# Reading a helical face: nanobody design against cytochrome b-c1 complex subunit 7

The target is cytochrome b-c1 complex subunit 7 from Neoptera, possibly a single domain of it. The binder is a nanobody, a small antibody domain that reaches its target through three loops (CDR1, CDR2 and CDR3) and, here, part of its framework as well.

The site poses a mixed chemical problem. Most of it is helical, and greasy residues such as Phe57, Ile59, Ile60 and Met63 sit close to charged ones such as Glu36, Lys41, Asp53 and Arg55. A binder has to cover the first group without leaving the second poorly matched. Structures and binding effects alike are computed here, not measured, and whether any of these designs really binds is unknown.

Target sequence: MPIMKALASNVAVRRWAYNLSGFNKFGLHHDDVLQENDDVKEALRRLPAHKVDERSFRIIRAMQLSLQKIELPKEQWTKFEEDDRYLKPYLEEVIKEREEKEYWEKNYY

Starting nanobody: QVQLQESGGGLEQAGDSLRLSCAASGLTDSSYSAGWFRQAPGKEREFVAYIGWISGITYYTNSVKGRFTISRDNAKNTVYLQMNSLKPEDTAVYYCARYNAYSAGVNLGDGLYWGQGTQVTVSS

Here is the predicted structure of the unmutated complex.
């Protein structure tokens, strides 16, 4: 194989690329650093209360570290396997809803 | 405009208690979580305690767990840090931070505010 080697290589490659991203060194998750737009803002409004508060904590900490130009100790970096894609399901639903609205507006107005 | 004013710092002996306050003015709504950070001489500023604005979830750095308690009074728009069983290692300038929970994306500074800091000194 090819199949077993490809699967192992895929995970190792993905973990390696994750650790090059930089945001994990400040204790951030992928979804904390999404580019702001109307879809992301709407998804954030839908997020459960505890997730909003957890996100705020990570961002405050990361901003303090960034201002001082330091990173968390390596043992505290966000790990690939522990990255919580907490916003993804909400963002996907928001985008789906917006695209459906735009389709109707384009084809029936 | 948003202003944060810390108070309550001072000189204490090891084992004593102290309560810090962070009063905020100019916040347009109550969507602000809060945190305390500290910076000892010659060291980097470090996280101490956090409290969320919605759920009230709290986080503490390991060295203060069980000794420090963060709380807030939303009516007074004030955040507190109760510091019990003080140690010389707690000597630092303590900074209050407030963050708008709905700030998004890479422009994170738009929702973050810092106080000027209050000195806490603990002698052995």
């Amino acid at each position: 194989m090819p199949i077993m080697k490809a699967l192992a290589s895929n995970v190792a490659v993905r973990r390696w690329a994750y650790n090059l991203s930089g945001f994990n060194k400040f204790g951030l998750h992928h979804d904390d650093v999404l580019q702001e737009n109307d879809d992301v803002k709407e998804a954030l409004r839908r997020l459960p209360a505890h997730k909003v508060d957890e996100r705020s904590f990570r961002i405050i900490r990361a901003m303090q570290l960034s201002l001082q130009k330091i990173e968390l100790p390596k043992e505290q970096w966000t790990k690939f396997e522990e990255d919580d894609r907490y916003l993804k399901p909400y963002l996907e639903e928001v985008i789906k809803e917006r695209e459906e609205k735009e389709y109707w507006e384009k084809n029936y107005y | 405009q948003v202003q944060l004013q810390e108070s309550g710092g001072g000189l204490e002996q090891a084992g004593d208690s102290l309560r810090l306050s962070c009063a905020a003015s100019g916040l347009t709504d109550s969507s602000y979580s809060a945190g305390w950070f500290r910076q000892a001489p010659g060291k980097e500023r470090e996280f101490v305690a956090y409290i969320g604005w919605i759920s009230g979830i709290t986080y503490y750095t390991n060295s203060v767990k069980g000794r420090f308690t963060i709380s807030r009074d939303n009516a007074k728009n004030t955040v507190y840090l109760q510091m019990n069983s003080l140690k010389p290692e707690d000597t630092a300038v303590y900074y209050c931070a407030r963050y708008n929970a709905y700030s998004a994306g890479v422009n994170l500074g738009d929702g973050l505010y810092w106080g000027q800091g209050t000195q806490v000194t603990v002698s052995s």

Residues are numbered sequentially along each chain, so the nanobody numbers do not follow a standard antibody scheme. In the starting model, CDR2 gathers around the target's Asp53. CDR3 and the framework cover much of the greasy surface, with Leu108 and Leu112 reaching Met63 and Trp114 lying against Gln64. The starting nanobody is the first baseline, and each mutation below is made on the baseline of its moment.

## CDR3 across the helices

The first round takes a CDR3 residue, p.Asn100Asp. It is predicted to improve binding, and it becomes the new baseline. The contacts do not explain why: neither the old asparagine nor the new aspartate holds a steady contact with the target. What changes for certain is the charge, from neutral to negative. A longer-range attraction to basic target residues such as Arg55 is possible, but that is an inference the model does not confirm.

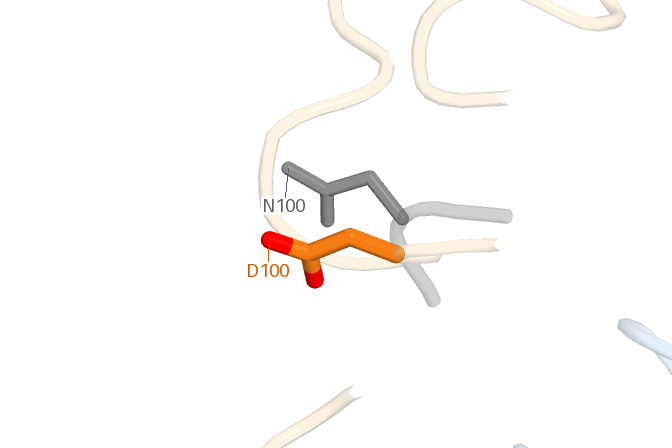
Close-up of p.Asn100Asp, with the old side chain in gray and the new one in orange; no target residue (these are blue in the close-ups) is near enough to be drawn. The close-ups each come from a single predicted structure, whose polar contacts are dashed; only those that persist from model to model count as bonds in the text.

Next comes p.Ala104Leu, also in CDR3. This mutation is predicted to impair binding, so the baseline stays put. Alanine makes only slight contact with the target's Glu36, whereas leucine lies against both Glu36 and Lys41. The neighboring Ala101 also gains a backbone hydrogen bond to Arg55. More contact therefore comes with a weaker prediction. One plausible reason is that leucine's greasy side chain gains little from two charged neighbors.

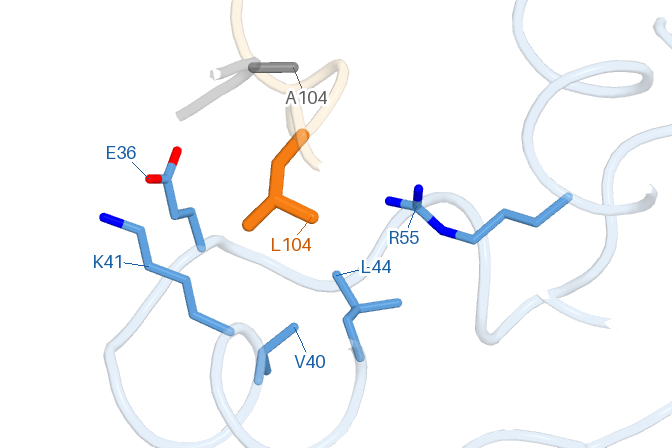
Close-up of p.Ala104Leu, with the old binder laid onto the new pose and the target's Glu36, Val40, Lys41, Leu44 and Arg55 drawn.

Near the end of CDR3, p.Leu112Val trims a greasy side chain while keeping it greasy. Binding is predicted to be greatly impaired, and the baseline is unchanged. Leu112 rests against the target's Ile60 and Met63; the replacement valine has no reliably modelled contact with either. Valine is smaller, so it probably fills less of the space beside these two residues.

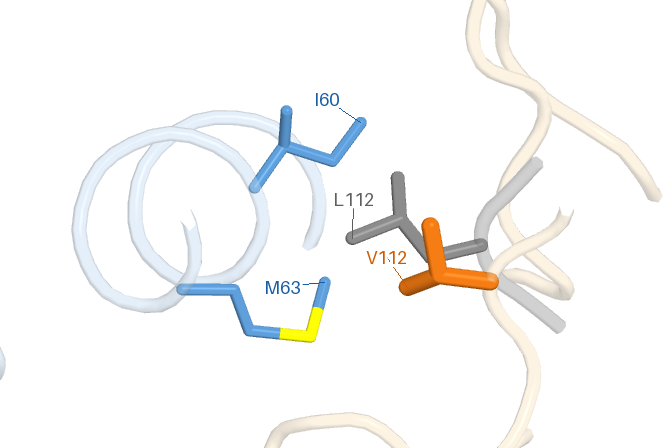
Close-up of p.Leu112Val beside the target's Ile60 and Met63.

## CDR2 around Asp53, and a return to Leu112

The work moves to CDR2 with p.Trp53Ser, which swaps a large aromatic residue for a small polar one. The swap is predicted to improve binding and is carried forward. Trp53 has one listed contact, a hydrogen bond from its backbone to the target's Asp53, and its big side chain contributes none. Ser53 keeps that backbone bond and adds a second through its side chain. A small hydroxyl group seems a better match for the acidic Asp53 than a bulky ring.

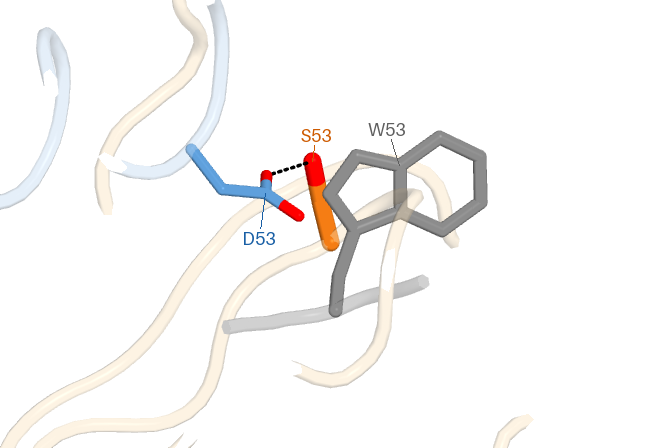
Close-up of p.Trp53Ser at the target's Asp53.

Also in CDR2, p.Tyr50Trp exchanges one aromatic residue for another. It is predicted to impair binding greatly, and the baseline holds. The tyrosine's side chain hydrogen-bonds to the backbone of Asp53 and lies against Asp53, Ser56, Phe57 and Ile60. Tryptophan keeps only the contacts with Phe57 and Ile60. Further away, Glu44 loses its contact with Ile70, Arg45 its backbone bond to Gln68, and Ile54 its backbone bond to Asp53. Tryptophan lacks tyrosine's hydroxyl, which probably accounts for at least the lost side-chain bond.

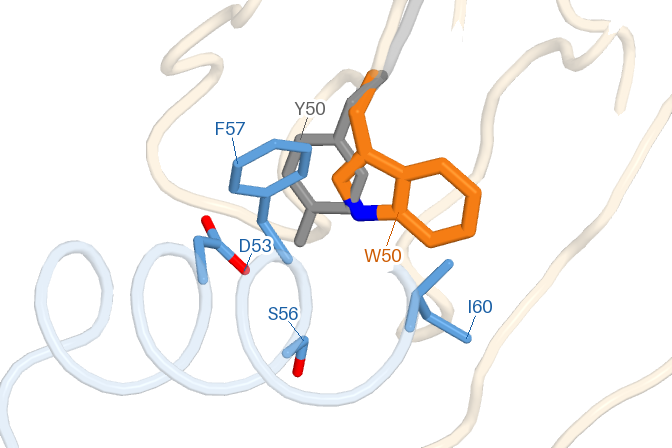
Close-up of p.Tyr50Trp with the target's Asp53, Ser56, Phe57 and Ile60.

With p.Ser55Gly, a CDR2 side chain is removed almost entirely. The predicted effect is a large loss of binding, and the mutation is not kept. Ser55 touches the target's Ala49 and His50 and hydrogen-bonds to Asp53 through both its backbone and its side chain. The model places no dependable contact for Gly55. Glycine has no hydroxyl to offer Asp53, a likely part of the loss.

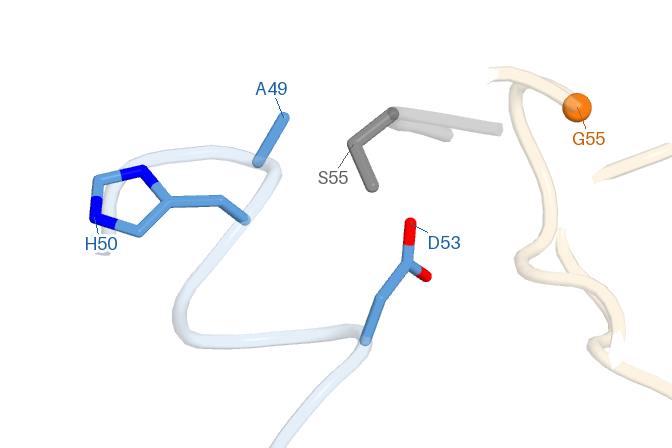
Close-up of p.Ser55Gly, with the variant laid onto the earlier design's pose and the target's Ala49, His50 and Asp53 drawn.

Back in CDR3, p.Leu112Phe tests a larger side chain where valine was tried before. Predicted binding is essentially unchanged, and the baseline keeps its leucine. Phenylalanine still lies against Ile60 and Met63. Other residues gain contacts: Ser33 hydrogen-bonds to Ser56, Arg45 rests against Gln68, and the backbone of Ser103 bonds to Arg55. None of this shifts the overall prediction. Taken with the valine result, it suggests that this spot needs enough greasy bulk to cover Ile60 and Met63, but not necessarily leucine's shape.

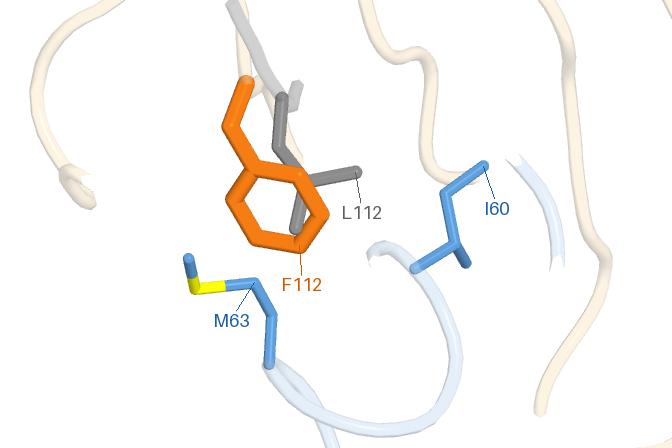
Close-up of p.Leu112Phe against the target's Ile60 and Met63.

The newly installed serine is tested in turn by p.Ser53Arg. It is predicted to impair binding greatly, so Ser53 remains. On charge alone, arginine might look attractive beside Asp53. In the model, however, only the backbone bond to Asp53 survives; the side-chain bond is gone, and nearby Ser55 loses its contact with Ala49. The long side chain may simply be too large to settle here, though the listed losses do not fully account for so big a drop.

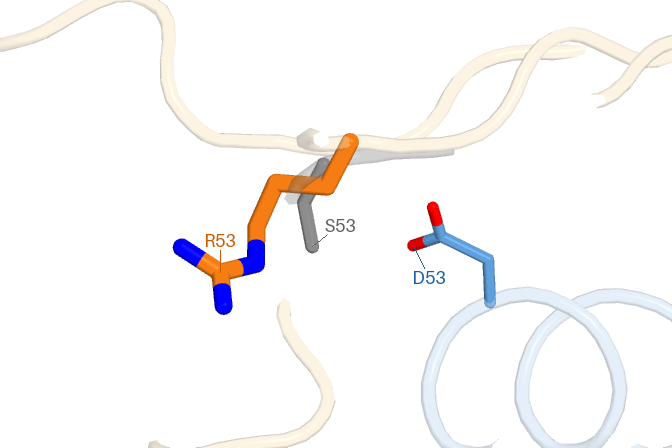
Close-up of p.Ser53Arg at the target's Asp53.

## Tyr59 against Phe57

At the far end of CDR2, Tyr59 lies against the target's Phe57. The mutation p.Tyr59Ser replaces the ring with a small polar side chain. Binding is predicted to be greatly impaired, and the baseline stands. The model shows no dependable contact for the serine. Serine is too small and too polar to replace an aromatic ring beside another one, which is the likeliest reading.

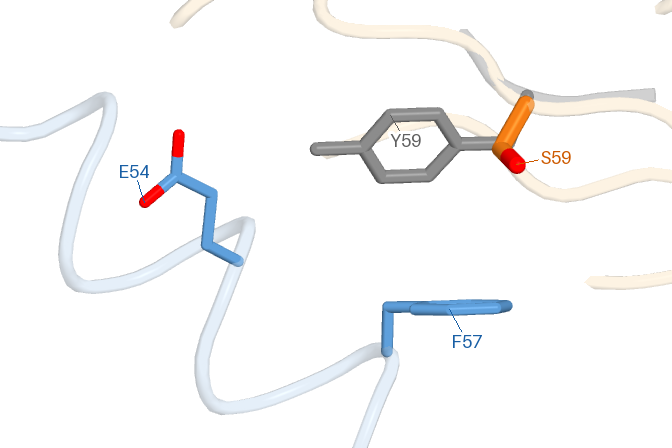
Close-up of p.Tyr59Ser near the target's Glu54 and Phe57.

The same position then receives a negative charge in p.Tyr59Asp. This too is predicted to impair binding by a wide margin, and Tyr59 is retained. Aspartate only grazes Phe57. A short, charged side chain is probably a poor partner for that greasy ring.

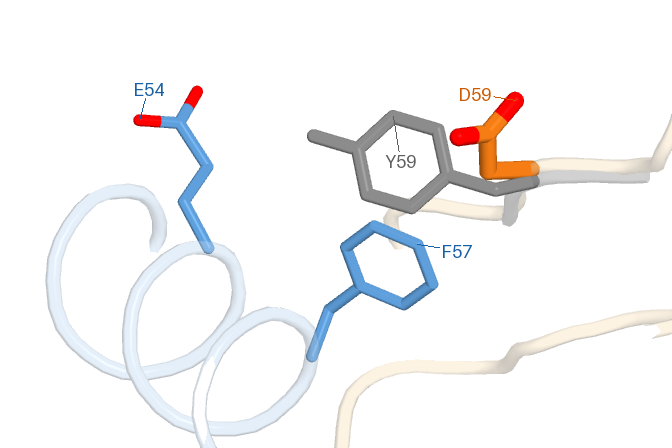
Close-up of p.Tyr59Asp near the target's Glu54 and Phe57.

A longer acid follows with p.Tyr59Glu. Again the prediction is a large impairment, and the baseline does not move. Unlike aspartate, glutamate does reach Phe57 and rests against it, so reach alone is not enough. All three replacements lack an aromatic ring, and that shared loss is the simplest inference that fits them.

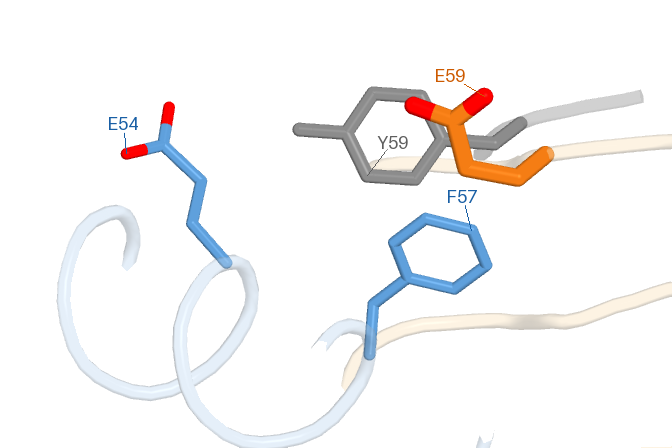
Close-up of p.Tyr59Glu near the target's Glu54 and Phe57.

## CDR1 and the CDR3 loop

CDR1 enters with p.Ser33Arg, which puts a long, positively charged side chain in place of a small one. It is predicted to impair binding greatly, and it is set aside. Ser33 makes only light contact with the target's Ser56 and Ile60, while Arg33 has no contact the model can place reliably. Crowding is a reasonable suspicion, since a much bulkier residue now has to fit close to the target.

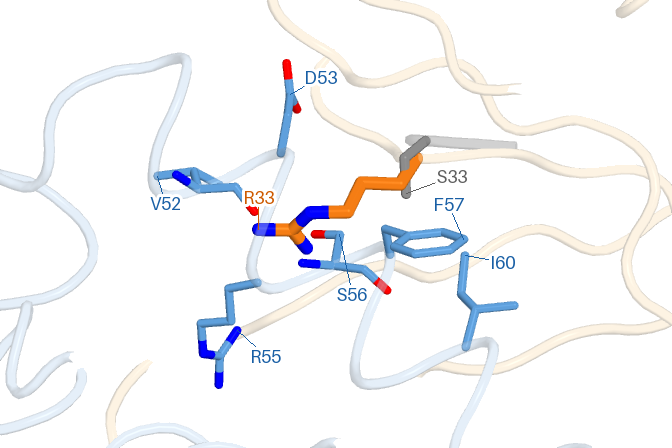
Close-up of p.Ser33Arg, with the variant laid onto the earlier design's pose and the target's Val52, Asp53, Arg55, Ser56, Phe57 and Ile60 drawn.

In CDR3, p.Leu108His trades a greasy side chain for a polar ring. The change is predicted to impair binding, and Leu108 stays in the baseline. The leucine lies against the target's Ile59 and Met63; the histidine makes only slight contact with Met63. Arg45 also loses its backbone hydrogen bond to Gln64. Histidine's polarity probably suits this greasy patch less well.

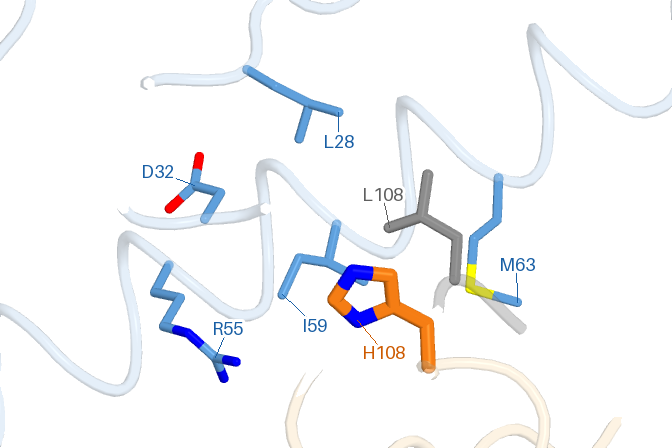
Close-up of p.Leu108His with the target's Leu28, Asp32, Arg55, Ile59 and Met63.

Two positions earlier in the same loop, p.Val106Pro is predicted to improve binding, and it joins the baseline. The contacts change little: valine brushes the target's Gln35, and proline brushes Gln35 and Glu36. That is thin evidence for the gain. Proline restricts the backbone, so a loop held closer to its bound shape is a possible explanation, though the contacts cannot show it.

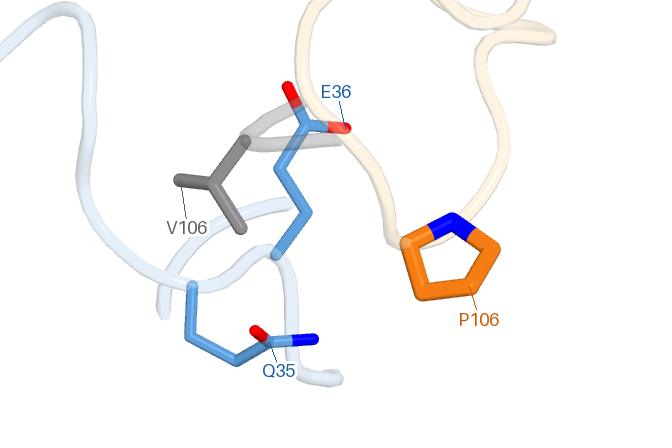
Close-up of p.Val106Pro, with the old binder laid onto the new pose and the target's Gln35 and Glu36 drawn.

## Ser55 and Gly105

Ser55 comes up again with p.Ser55Ile, now a larger, greasy side chain. It is predicted to impair binding greatly, leaving the baseline as it was. Isoleucine keeps the contact with His50 and the backbone bond to Asp53, but loses Ala49 and the side-chain bond to Asp53. A new backbone bond from Gly56 to Asp53 does not rescue the prediction. Isoleucine has no polar group with which to replace serine's bond.

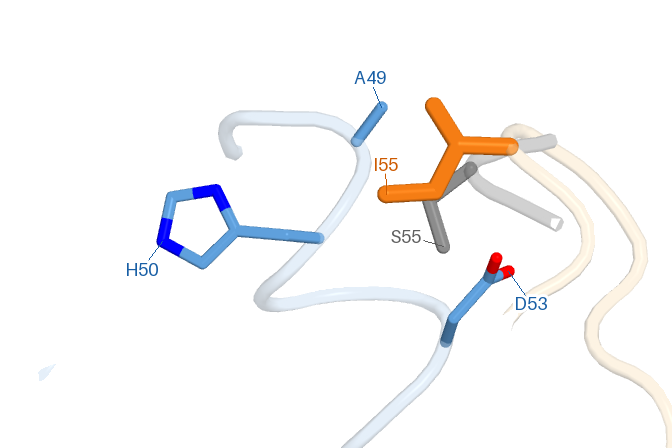
Close-up of p.Ser55Ile with the target's Ala49, His50 and Asp53.

The charged alternative is p.Ser55Arg. Here as well, binding is predicted to be greatly impaired, and serine is kept. Arg55 of the binder touches Ala49 and retains its backbone bond to Asp53, but loses His50 and the side-chain bond. Gly56 and Ile57 gain backbone bonds to Asp53, and Ala101 gains one to the target's Arg55. Against that, Ser53 loses its side-chain bond to Asp53, Tyr102 its contact with Arg45, and Leu112 its contact with Ile60. The larger side chain probably disturbs its surroundings.

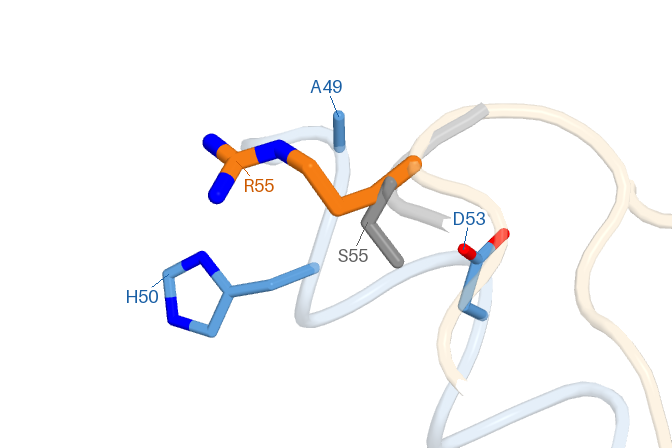
Close-up of p.Ser55Arg with the target's Ala49, His50 and Asp53.

In CDR3, p.Gly105Phe replaces the smallest residue with a large aromatic one. It is predicted to impair binding, and the baseline is unchanged. Glycine only skims Glu36, while phenylalanine lies against Leu28, Asp32, Val33, Ile59 and Met63. Ser33 gains a hydrogen bond to Ser56, and the backbones of Ala101 and Ser103 each gain one to Arg55. Leu112, however, loses its contact with Ile60. The long list of gains does not explain the result; lost glycine flexibility in the loop may contribute.

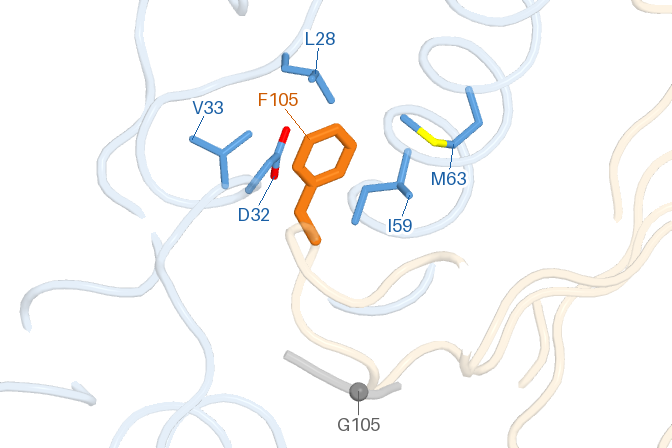
Close-up of p.Gly105Phe, with the old binder laid onto the new pose and the target's Leu28, Asp32, Val33, Ile59 and Met63 drawn.

The best design overall is therefore the baseline carrying p.Asn100Asp, p.Trp53Ser and p.Val106Pro. Together they are predicted to improve binding greatly over the starting nanobody, and the interface is modelled with moderate confidence.

Final nanobody: QVQLQESGGGLEQAGDSLRLSCAASGLTDSSYSAGWFRQAPGKEREFVAYIGSISGITYYTNSVKGRFTISRDNAKNTVYLQMNSLKPEDTAVYYCARYDAYSAGPNLGDGLYWGQGTQVTVSS

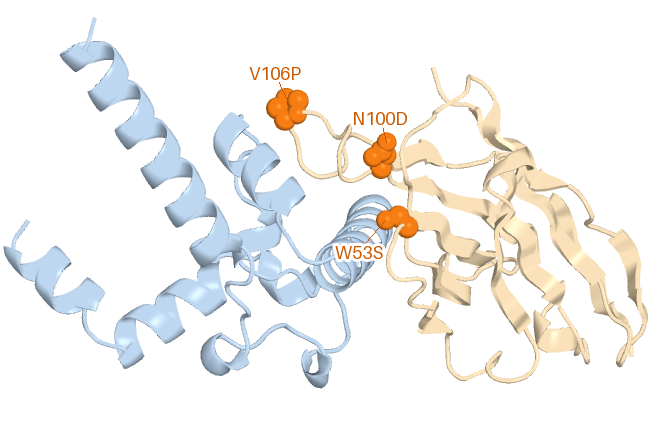
The whole final complex, with the target in pale blue, the binder in pale orange, and the side chains that differ from the start shown as orange spheres.

## What this target wants from a binder

The predictions favor small, polar side chains in CDR2 where it meets the target's Asp53. Serine at 53 does better than tryptophan or arginine, and serine at 55 better than glycine, isoleucine or arginine. In both places the favored residue bonds to Asp53 through its side chain as well as its backbone. A positive charge aimed at this acid looks like a poor substitute. At position 50, tyrosine is favored over tryptophan, consistent with a role for its hydroxyl.

Around Phe57, Ile59, Ile60 and Met63, the predictions favor greasy or aromatic cover. Tyr59 should keep its ring against Phe57, since serine, aspartate and glutamate all fare much worse; other aromatic residues remain untested there. Leu108 is preferred to histidine. Position 112 needs bulk, which leucine and phenylalanine supply about equally well and valine does not. Position 33, close to the target, favors serine over arginine.

The rest of CDR3 is harder to read. Aspartate at 100 and proline at 106 are both favored, but their contacts give little reason. Leucine at 104 and phenylalanine at 105 add contacts and still lose ground, so a longer contact list is not a safe guide on its own. The framework residues Phe37, Glu44, Arg45, Phe47 and Trp114 also line the modelled interface. None was mutated, so their importance remains an open question.